The target was the sporulation protein YqfC from Symbiobacteriaceae, with the sequence: MQQRRRSLGERLVSLLELPGDAVLDVPRAVLIGSMELVVENHRGLLEYRPERVVLRLPDGTMTVDGADLRIGFLSPEQVVIRGRIDGLRQAPAEGGGA

The starting binder was an antibody Fv, its heavy chain (HC) and light chain (LC) each numbered sequentially: VH: QVQLQESGPGLVKPSETLSLTCTVSGFSVRTNLWHWVRQAPGKGLEWLGVIEYSGWTAYNTPFTSRLTISVDTSKNQFSLKLSSVTAADTAVYYCAREEYESLDHWGQGTLVTVSS VL: EIVLTQSPDFQSVTPKEKVTITCRASQSVGDNLHWYQQKPDQSPKLLIKHASELESGIPSRFSGSGSGTDFTLTINSLEAEDAATYYCQQGLSLPLTFGQGTKLEIK

Modelled complex:
């Protein structure tokens, strides 16, 4: 049997096989109809107005533009945004930028 | 199952700071939005502000200069400080949880009296 | 700021009667209008969410209707335990606002 001792590199590879929330640093957004957006792996709110919600992401921000936007549900893993969703955009974190 | 409980001094002197804490049980303060609402004796409900666990807040316009809401996720609590109080700040103070835009769980409320 | 105006301010009613309370918003709130019951010396309790959705555990004699600016809370066959103050609240925009309240008393 080749139960090799596991190096740091091999332990990191094993982490990559774990559920995505353990190692992924990538947001996931799912638009359900025109009125509900689910965003996973966010890092909280920056702006929350009826026409605009701005979320922190691991490597930047996500902006949701629309009307009558409200947070339906919020957890560290997931946010549900409801309202008329007109657009989504991501921006990387940049020095001096918002 | 979800329970909210306000705590803090019931008597505060004018010009001082009113400080309250809401302890959340059966649910994580890291989830949802958390509100403070107050009710002066014999009066209606007045929304004060909201916090989300990462630190985002919004305050009702009359209170923006005097109100601070904060969260302590390690204690599963969120708190209110209202500075420079007057008799007009005498009220029952409620903490509440928002889920899908309504306030579905409320604390029992705590009376804070502003008096010399 | 969205102002909510309730009517009536006060109503004295006999058990088993149908009670209607209205809430009018100063601008459209869509269906983002919620109703709360507050009994004396108690905290508010959510009854109806999003204009017409009955909260879990609330008796079916309570119902809500409306959208936009005009909303109604109905108690179909009032019970003595329904003596309370009722508030509407809009959740569309901050600041959250409440109606001034409607007090129901039992004759």
């Amino acid at each position: 049997m080749q139960q090799r001792r596991r190096s740091l590199g091999e332990r990191l590879v094993s982490l990559l096989e774990l559920p995505g929330d353990a190692v992924l640093d990538v947001p996931r957004a799912v638009l359900i109809g025109s009125m509900e957006l689910v965003v996973e792996n966010h890092r909280g709110l920056l702006e929350y107005r009826p026409e605009r919600v701005v979320l922190r992401l691991p490597d930047g921000t996500m902006t949701v533009d629309g009307a009558d936007l409200r947070i339906g549900f919020l957890s560290p893993e997931q946010v549900v945004i409801r309202g008329r969703i007109d657009g989504l955009r991501q921006a990387p974190a940049e020095g001096g930028g918002a | 199952q979800v329970q909210l409980q306000e705590s803090g001094p019931g008597l505060v002197k004018p010009s001082e700071t009113l400080s309250l804490t809401c302890t959340v049980s059966g649910f994580s303060v890291r989830t949802n939005l958390w509100h403070w609402v107050r009710q002066a004796p014999g009066k209606g409900l007045e929304w004060l502000g909201v916090i989300e666990y990462s630190g985002w807040t919004a305050y009702n316009t009359p209170f923006t200069s005097r109100l601070t809401i904060s969260v302590d996720t390690s204690k599963n609590q969120f708190s209110l400080k209202l500075s420079s109080v007057t008799a007009a700040d005498t009220a029952v103070y409620y903490c509440a949880r928002e889920e899908y835009e309504s306030l579905d769980h409320w604390g029992q409320g705590t009376l804070v009296t502003v008096s010399s | 700021e969205i102002v909510l105006t309730q009517s009536p301010d006060f109503q004295s009613v006999t058990p088993k009667e149908k009670v209607t309370i209205t809430c009018r918003a100063s601008q459209s709130v869509g269906d983002n209008l919620h109703w709360y019951q507050q009994k004396p010396d108690q905290s508010p309790k959510l009854l109806i969410k999003h204009a017409s959705e009955l909260e879990s555990g609330i008796p079916s004699r309570f119902s809500g209707s409306g959208s936009g600016t005009d909303f109604t809370l109905t108690i179909n066959s009032l019970e003595a335990e329904d003596a309370a103050t009722y508030y509407c609240q809009q959740g569309l925009s901050l600041p959250l606002t409440f109606g001034q309240g409607t007090k129901l008393e039992i004759k």

All structures and binding effects were predicted rather than measured, and they could be mistaken.

The first design placed serine in place of HC Glu52 and aspartate in place of HC Glu98. The former glutamate had rested against target Leu45 and Leu74, and the latter had formed a salt bridge with target Arg70. The pair was predicted to render the binder far less potent than the starting baseline. No reliable binding arrangement emerged. The shorter side chains may have failed to reach their partners, although their effects could not be separated.

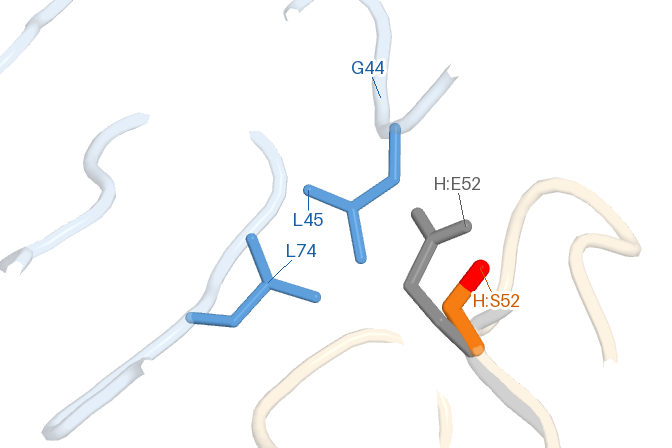
Serine in place of HC Glu52, overlaid on the earlier pose, with the old side chain gray, the new one orange and target Gly44, Leu45 and Leu74 blue. Throughout, dashed lines are the polar contacts of just the one model drawn; some don't hold up in repeat predictions, and the text doesn't count them.

The next design had tyrosine in place of HC Glu99, which had only grazed target Gly72 and Phe73. The computed outcome for engagement of the target was an improvement, and this design became the baseline. The tyrosine made the same marginal contacts, so these did not explain the gain. An uncharged aromatic residue may simply have suited the surroundings of target Phe73 better than a carboxylate.

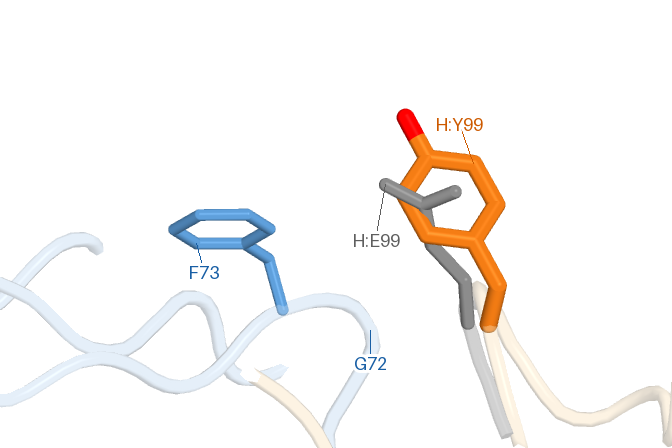
Tyrosine in place of HC Glu99, beside target Gly72 and Phe73.

Methionine in place of HC Trp56 was then combined with aspartate in place of HC Glu98. The tryptophan had lain across target Leu45, Leu46 and Tyr48, while the glutamate had paired with target Arg70. The expectation from modelling was that these mutations greatly weakened binding. The binder could not be placed with confidence. A flexible methionine was plausibly a poor substitute for the broad indole ring, but the aspartate may also have contributed.

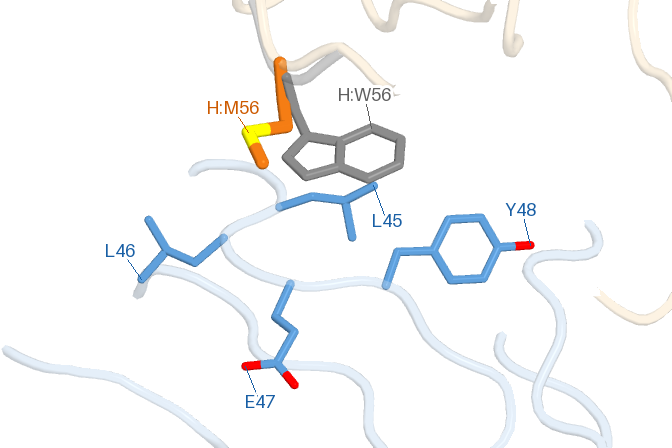
Methionine in place of HC Trp56, overlaid on the earlier pose with target Leu45, Leu46, Glu47 and Tyr48.

Glutamine in place of HC Glu52, the neighbour of target Leu45 and Leu74, was tested alone. The predicted affinity of this design came out far behind that of the baseline. Glutamine kept both contacts and added a hydrogen bond to the backbone of target Leu45, so the contacts offered no explanation. Because the two side chains are nearly the same size, the result suggested a role for the carboxylate itself.

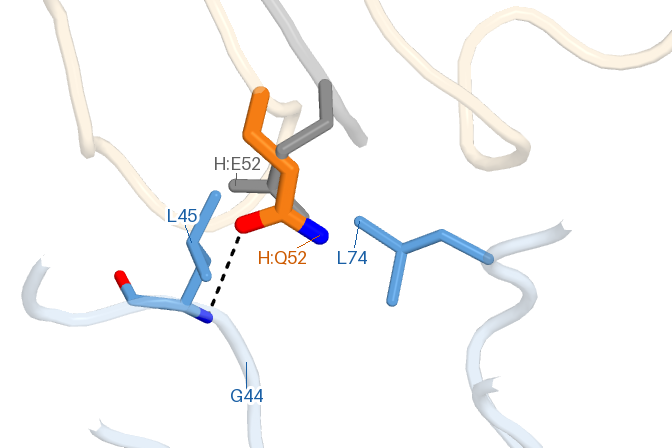
Glutamine in place of HC Glu52, with target Gly44, Leu45 and Leu74.

Isoleucine in place of HC Asn32 was examined together with tyrosine in place of HC Glu52. The asparagine had shared a main-chain hydrogen bond with target Leu74, and the glutamate had touched target Leu45 and Leu74. Modelled binding was sharply diminished. No dependable complex was obtained. The tyrosine may have been too bulky or may have missed the charge, and the branched isoleucine could have disturbed the backbone pairing.

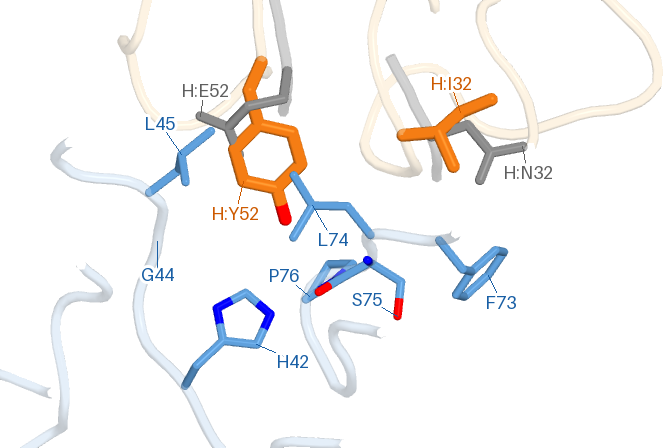
Tyrosine in place of HC Glu52 and isoleucine in place of HC Asn32, near target residues including Leu45, Phe73 and Leu74.

Another design carried leucine in place of HC Thr31, tyrosine in place of HC Glu101, glutamine in place of LC Asn32 and serine in place of LC His50. The threonine had contacted target Phe73, and the glutamate had lain against target Arg70 while forming a salt bridge with target Arg82. The two LC residues had brushed those same arginines, respectively. The set was a predicted loss for binding.

The leucine now touched target Ser75, and the tyrosine covered target Arg70, Ile71, Gly72 and Arg82. The glutamine hydrogen-bonded to target Arg70, while the serine found no lasting partner. Target Arg82 lost both its salt bridge and its packing with HC Tyr100, which may have outweighed the added contacts.

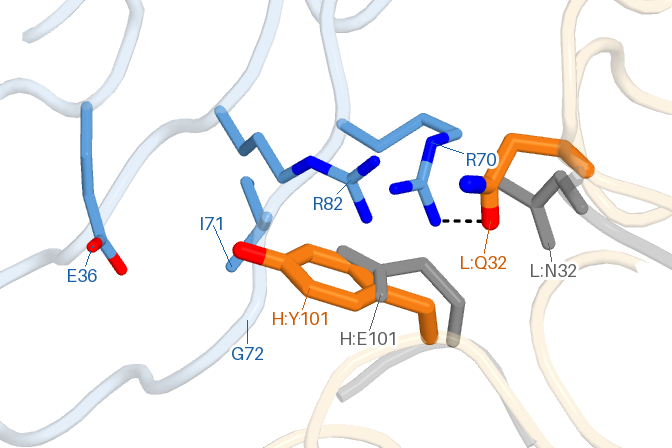
Tyrosine in place of HC Glu101 and glutamine in place of LC Asn32, with target Glu36, Arg70, Ile71, Gly72 and Arg82.

Tryptophan in place of HC Tyr53 was paired with threonine in place of HC Ser54. The tyrosine had leaned on target Ser75 and Pro76, and the serine had skirted target Arg43, Gly44 and Leu45. The mutations were predicted to leave the binder less potent than the baseline. Tryptophan retained only target Pro76, while threonine settled against target Gly44. The site may have accommodated the added bulk poorly, though neither mutation was tested alone.

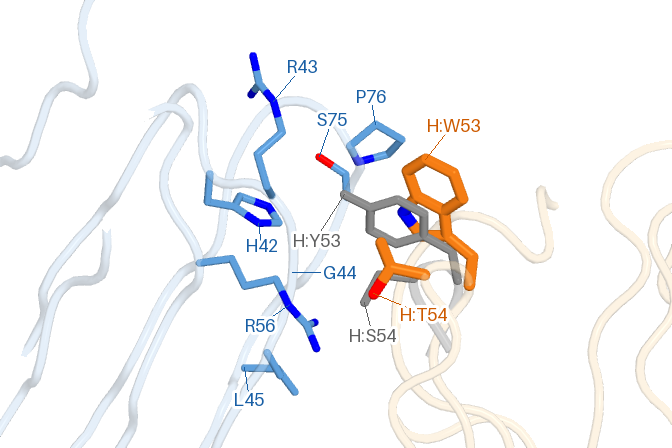
Tryptophan in place of HC Tyr53 and threonine in place of HC Ser54, near target residues including Gly44, Ser75 and Pro76.

The following design had asparagine in place of HC Glu52, again altering the contact with target Leu45 and Leu74. The computed outcome for engagement was a large loss. Asparagine reached target Leu74 but no longer Leu45. Shorter reach may have mattered, but the feature common to every replacement at this position was removal of the negative charge.

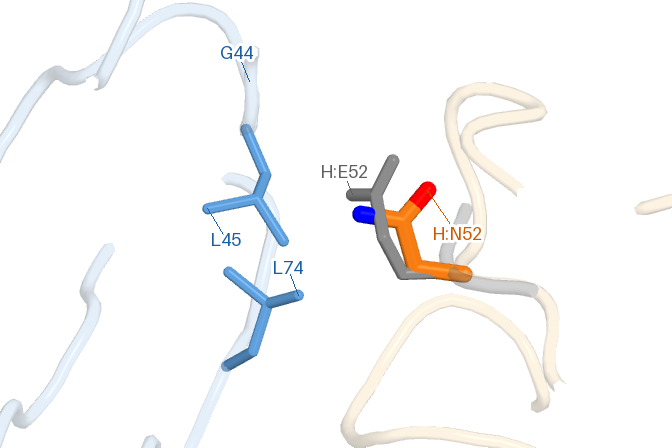
Asparagine in place of HC Glu52, with target Gly44, Leu45 and Leu74.

Phenylalanine in place of HC Tyr53 was introduced with asparagine in place of LC Leu92. The tyrosine had contacted target Ser75 and Pro76, and the leucine target Asp68. The prediction was that these mutations strengthened binding, and both entered the baseline. Phenylalanine kept the earlier contacts and added target His42, Gly44 and Leu74, whereas asparagine only skimmed target Pro50 and Asp68. Without a hydroxyl to accommodate, the ring perhaps sat more snugly between the two target segments.

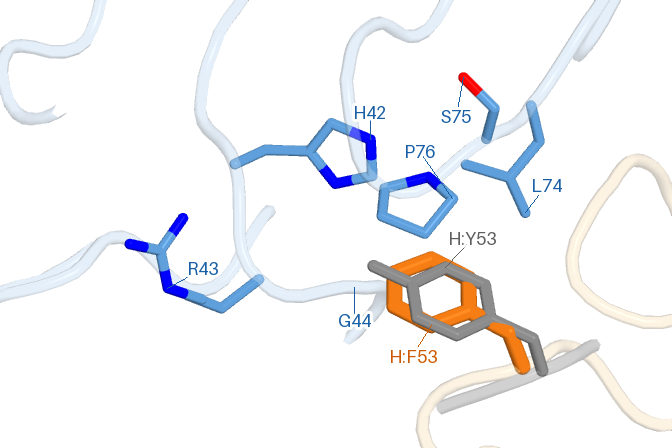
Phenylalanine in place of HC Tyr53, with target His42, Arg43, Gly44, Leu74, Ser75 and Pro76.

Leucine in place of HC Trp56 changed only the residue spanning target Leu45, Leu46 and Tyr48. Set against the new baseline, its modelled affinity came out far behind. The complex had no well-defined arrangement. Hydrophobic character alone therefore seemed insufficient, and this patch probably called for the large, flat surface of tryptophan.

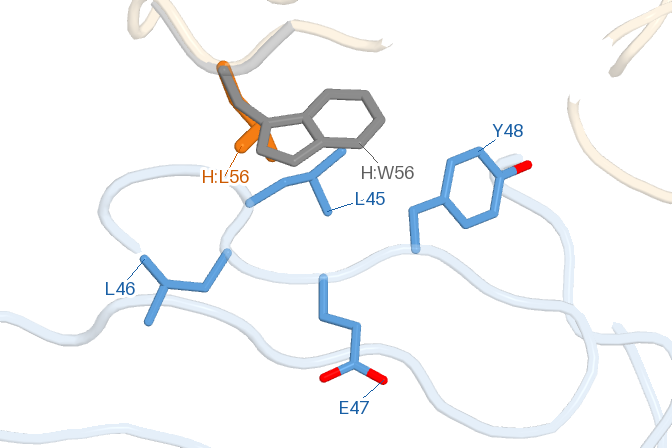
Leucine in place of HC Trp56, overlaid on the earlier pose with target Leu45, Leu46, Glu47 and Tyr48.

Glutamine in place of HC Ser54 and threonine in place of HC Tyr100 were examined next. The serine had lightly touched target Arg43, Gly44 and Leu45. The tyrosine had packed against target Gly72, Phe73 and Arg82, with a main-chain hydrogen bond to that glycine. Predicted binding was greatly diminished. No trustworthy pose remained. Loss of the ring's packing was one possible cause, but the branching of threonine or the longer glutamine could also have been responsible.

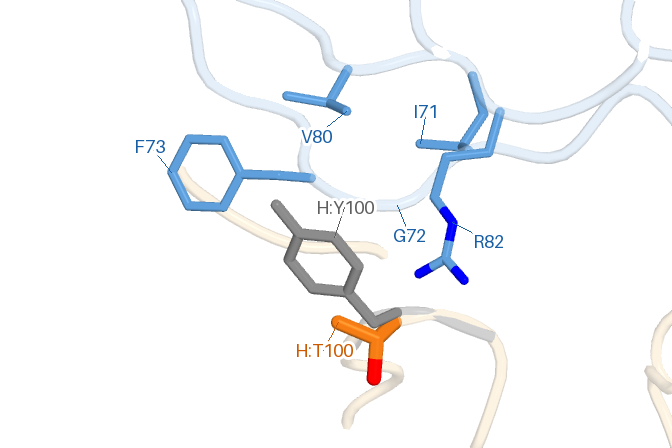
Threonine in place of HC Tyr100, overlaid on the earlier pose with target Ile71, Gly72, Phe73, Val80 and Arg82.

Tyrosine in place of HC Phe53 returned a hydroxyl to the ring that had contacted target His42, Gly44, Leu74, Ser75 and Pro76. This reversion was a large computed loss for binding. The tyrosine held no stable contact with the target, and HC Trp56 lost its packing against target Leu46. The comparison isolated the advantage of phenylalanine, at least alongside LC Asn92, and suggested that the hydroxyl obstructed the closer fit.

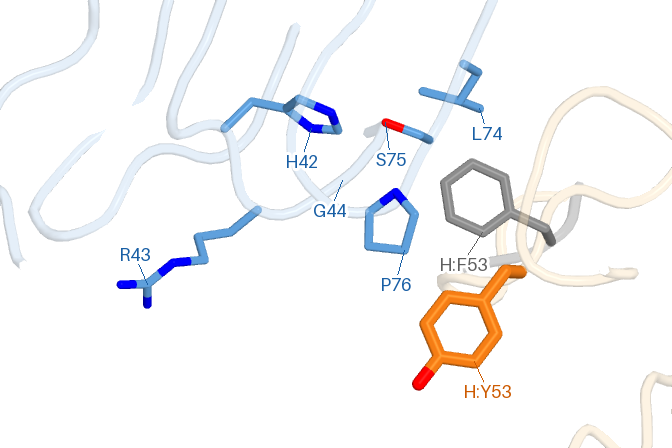
Tyrosine in place of HC Phe53, with target His42, Arg43, Gly44, Leu74, Ser75 and Pro76.

A further design combined glycine in place of HC Asn32, arginine in place of HC Tyr100, glycine in place of LC Asn32 and leucine in place of LC Asn92. HC Asn32 had hydrogen-bonded to the backbone of target Leu74 through both its main chain and its side chain. HC Tyr100 had paired with the backbone of target Gly72 and packed against target Gly72, Phe73 and Arg82. LC Asn32 had grazed target Arg70, and LC Asn92 target Pro50 and Asp68. Together the mutations were predicted to render the binder more potent, and all passed into the baseline.

HC Gly32 preserved the main-chain bond, and the restored LC Leu92 lay against target Asp68 and Arg70. HC Arg100 only brushed target Gly72 and Phe73, and LC Gly32 had no persistent contact. Elsewhere, HC Leu33 reached target Leu74, HC Glu101 met target Gly72, and HC Trp56 gained a hydrogen bond to the backbone of target Leu46. Removing side chains may have let the loops settle differently, but no single mutation could be credited.

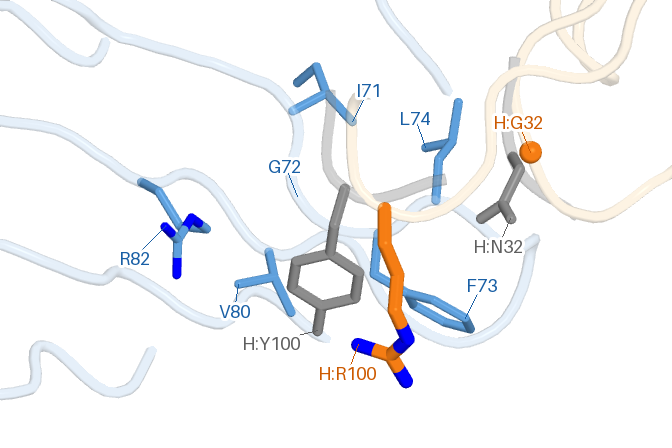
Arginine in place of HC Tyr100 and glycine in place of HC Asn32, near target residues including Gly72, Phe73, Leu74 and Arg82.

Tyrosine in place of HC Arg30, isoleucine in place of HC Thr31, lysine in place of HC Ser54 and asparagine in place of HC Trp56 were then tested together. The arginine had rested on target Pro76 and the threonine on target Phe73 and Ser75, while the serine had bordered target Arg43, Gly44, Leu45 and Arg56. The tryptophan had covered target Leu45, Leu46 and Tyr48 and bonded to the backbone there. The computed expectation was that binding weakened greatly. No convincing pose was found. Removal of the tryptophan was a likely contributor, given the earlier leucine design, although the other mutations could not be cleared.

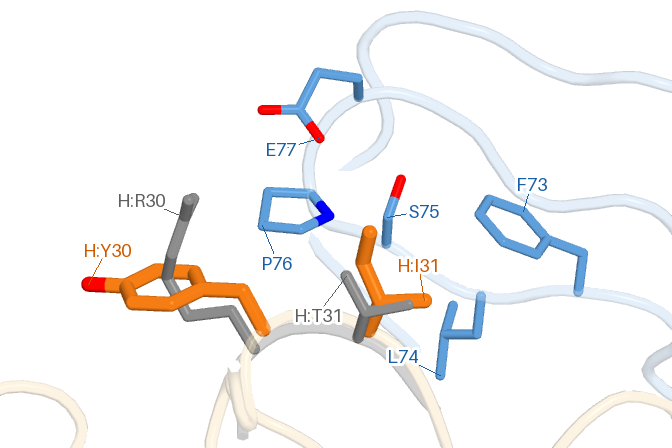
Isoleucine in place of HC Thr31 and tyrosine in place of HC Arg30, overlaid on the earlier pose with target Phe73 through Glu77.

Methionine in place of HC Glu101 was paired with asparagine in place of LC Gly91. The glutamate had packed against target Arg70 and Gly72 and formed salt bridges with target Arg70 and Arg82, while the glycine had scarcely reached target Arg70. The predicted affinity came out behind that of the baseline. Methionine spread over target Arg70, Ile71, Gly72 and Arg82, and the asparagine remained peripheral. As with tyrosine at this HC position, broader packing apparently did not make up for lost charge pairing, though neither replacement was isolated.

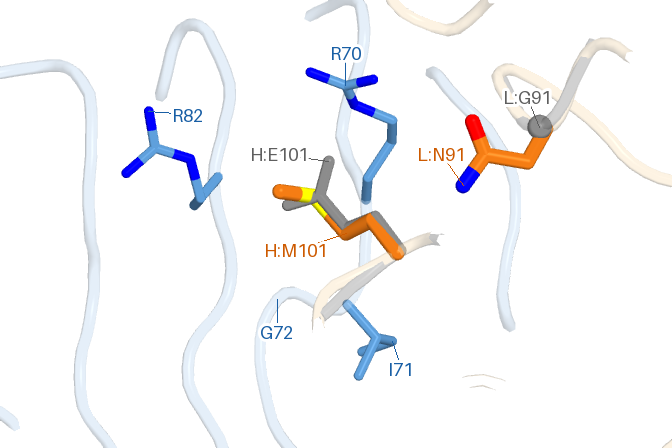
Methionine in place of HC Glu101 and asparagine in place of LC Gly91, with target Arg70, Ile71, Gly72 and Arg82.

The best design overall was predicted to bind far better than the start, with a confidently modelled interface. It differed from the start by HC Gly32, HC Phe53, HC Tyr99, HC Arg100 and LC Gly32, and had the sequence: VH: QVQLQESGPGLVKPSETLSLTCTVSGFSVRTGLWHWVRQAPGKGLEWLGVIEFSGWTAYNTPFTSRLTISVDTSKNQFSLKLSSVTAADTAVYYCAREYRESLDHWGQGTLVTVSS VL: EIVLTQSPDFQSVTPKEKVTITCRASQSVGDGLHWYQQKPDQSPKLLIKHASELESGIPSRFSGSGSGTDFTLTINSLEAEDAATYYCQQGLSLPLTFGQGTKLEIK

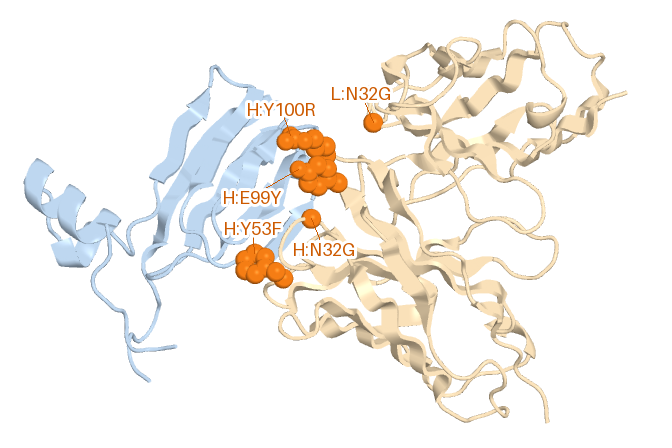
The whole final complex, with the target pale blue, the binder pale orange and the side chains that differ from the start as orange spheres.

The predictions favored a binder that covered the target segments from His42 to Tyr48 and from Arg70 to Pro76. The clearest preferences were tryptophan at HC 56 over target Leu45, Leu46 and Tyr48, glutamate at HC 52 beside target Leu45 and Leu74, and phenylalanine at HC 53 between target His42 and Pro76. Tyrosine was preferred to glutamate at HC 99, where it ultimately packed against target Phe73. Less direct evidence supported a main-chain bond from HC 32 to target Leu74 and acidic partners for the arginines, with HC Glu101 bridging target Arg70 and Arg82 and LC Asp31 also pairing with target Arg70. The predictions argued against neutralizing HC 52, shrinking HC 56 or adding a hydroxyl to the ring at HC 53, and more tentatively against enlarging that ring or trading the charge of HC 101 for extra packing.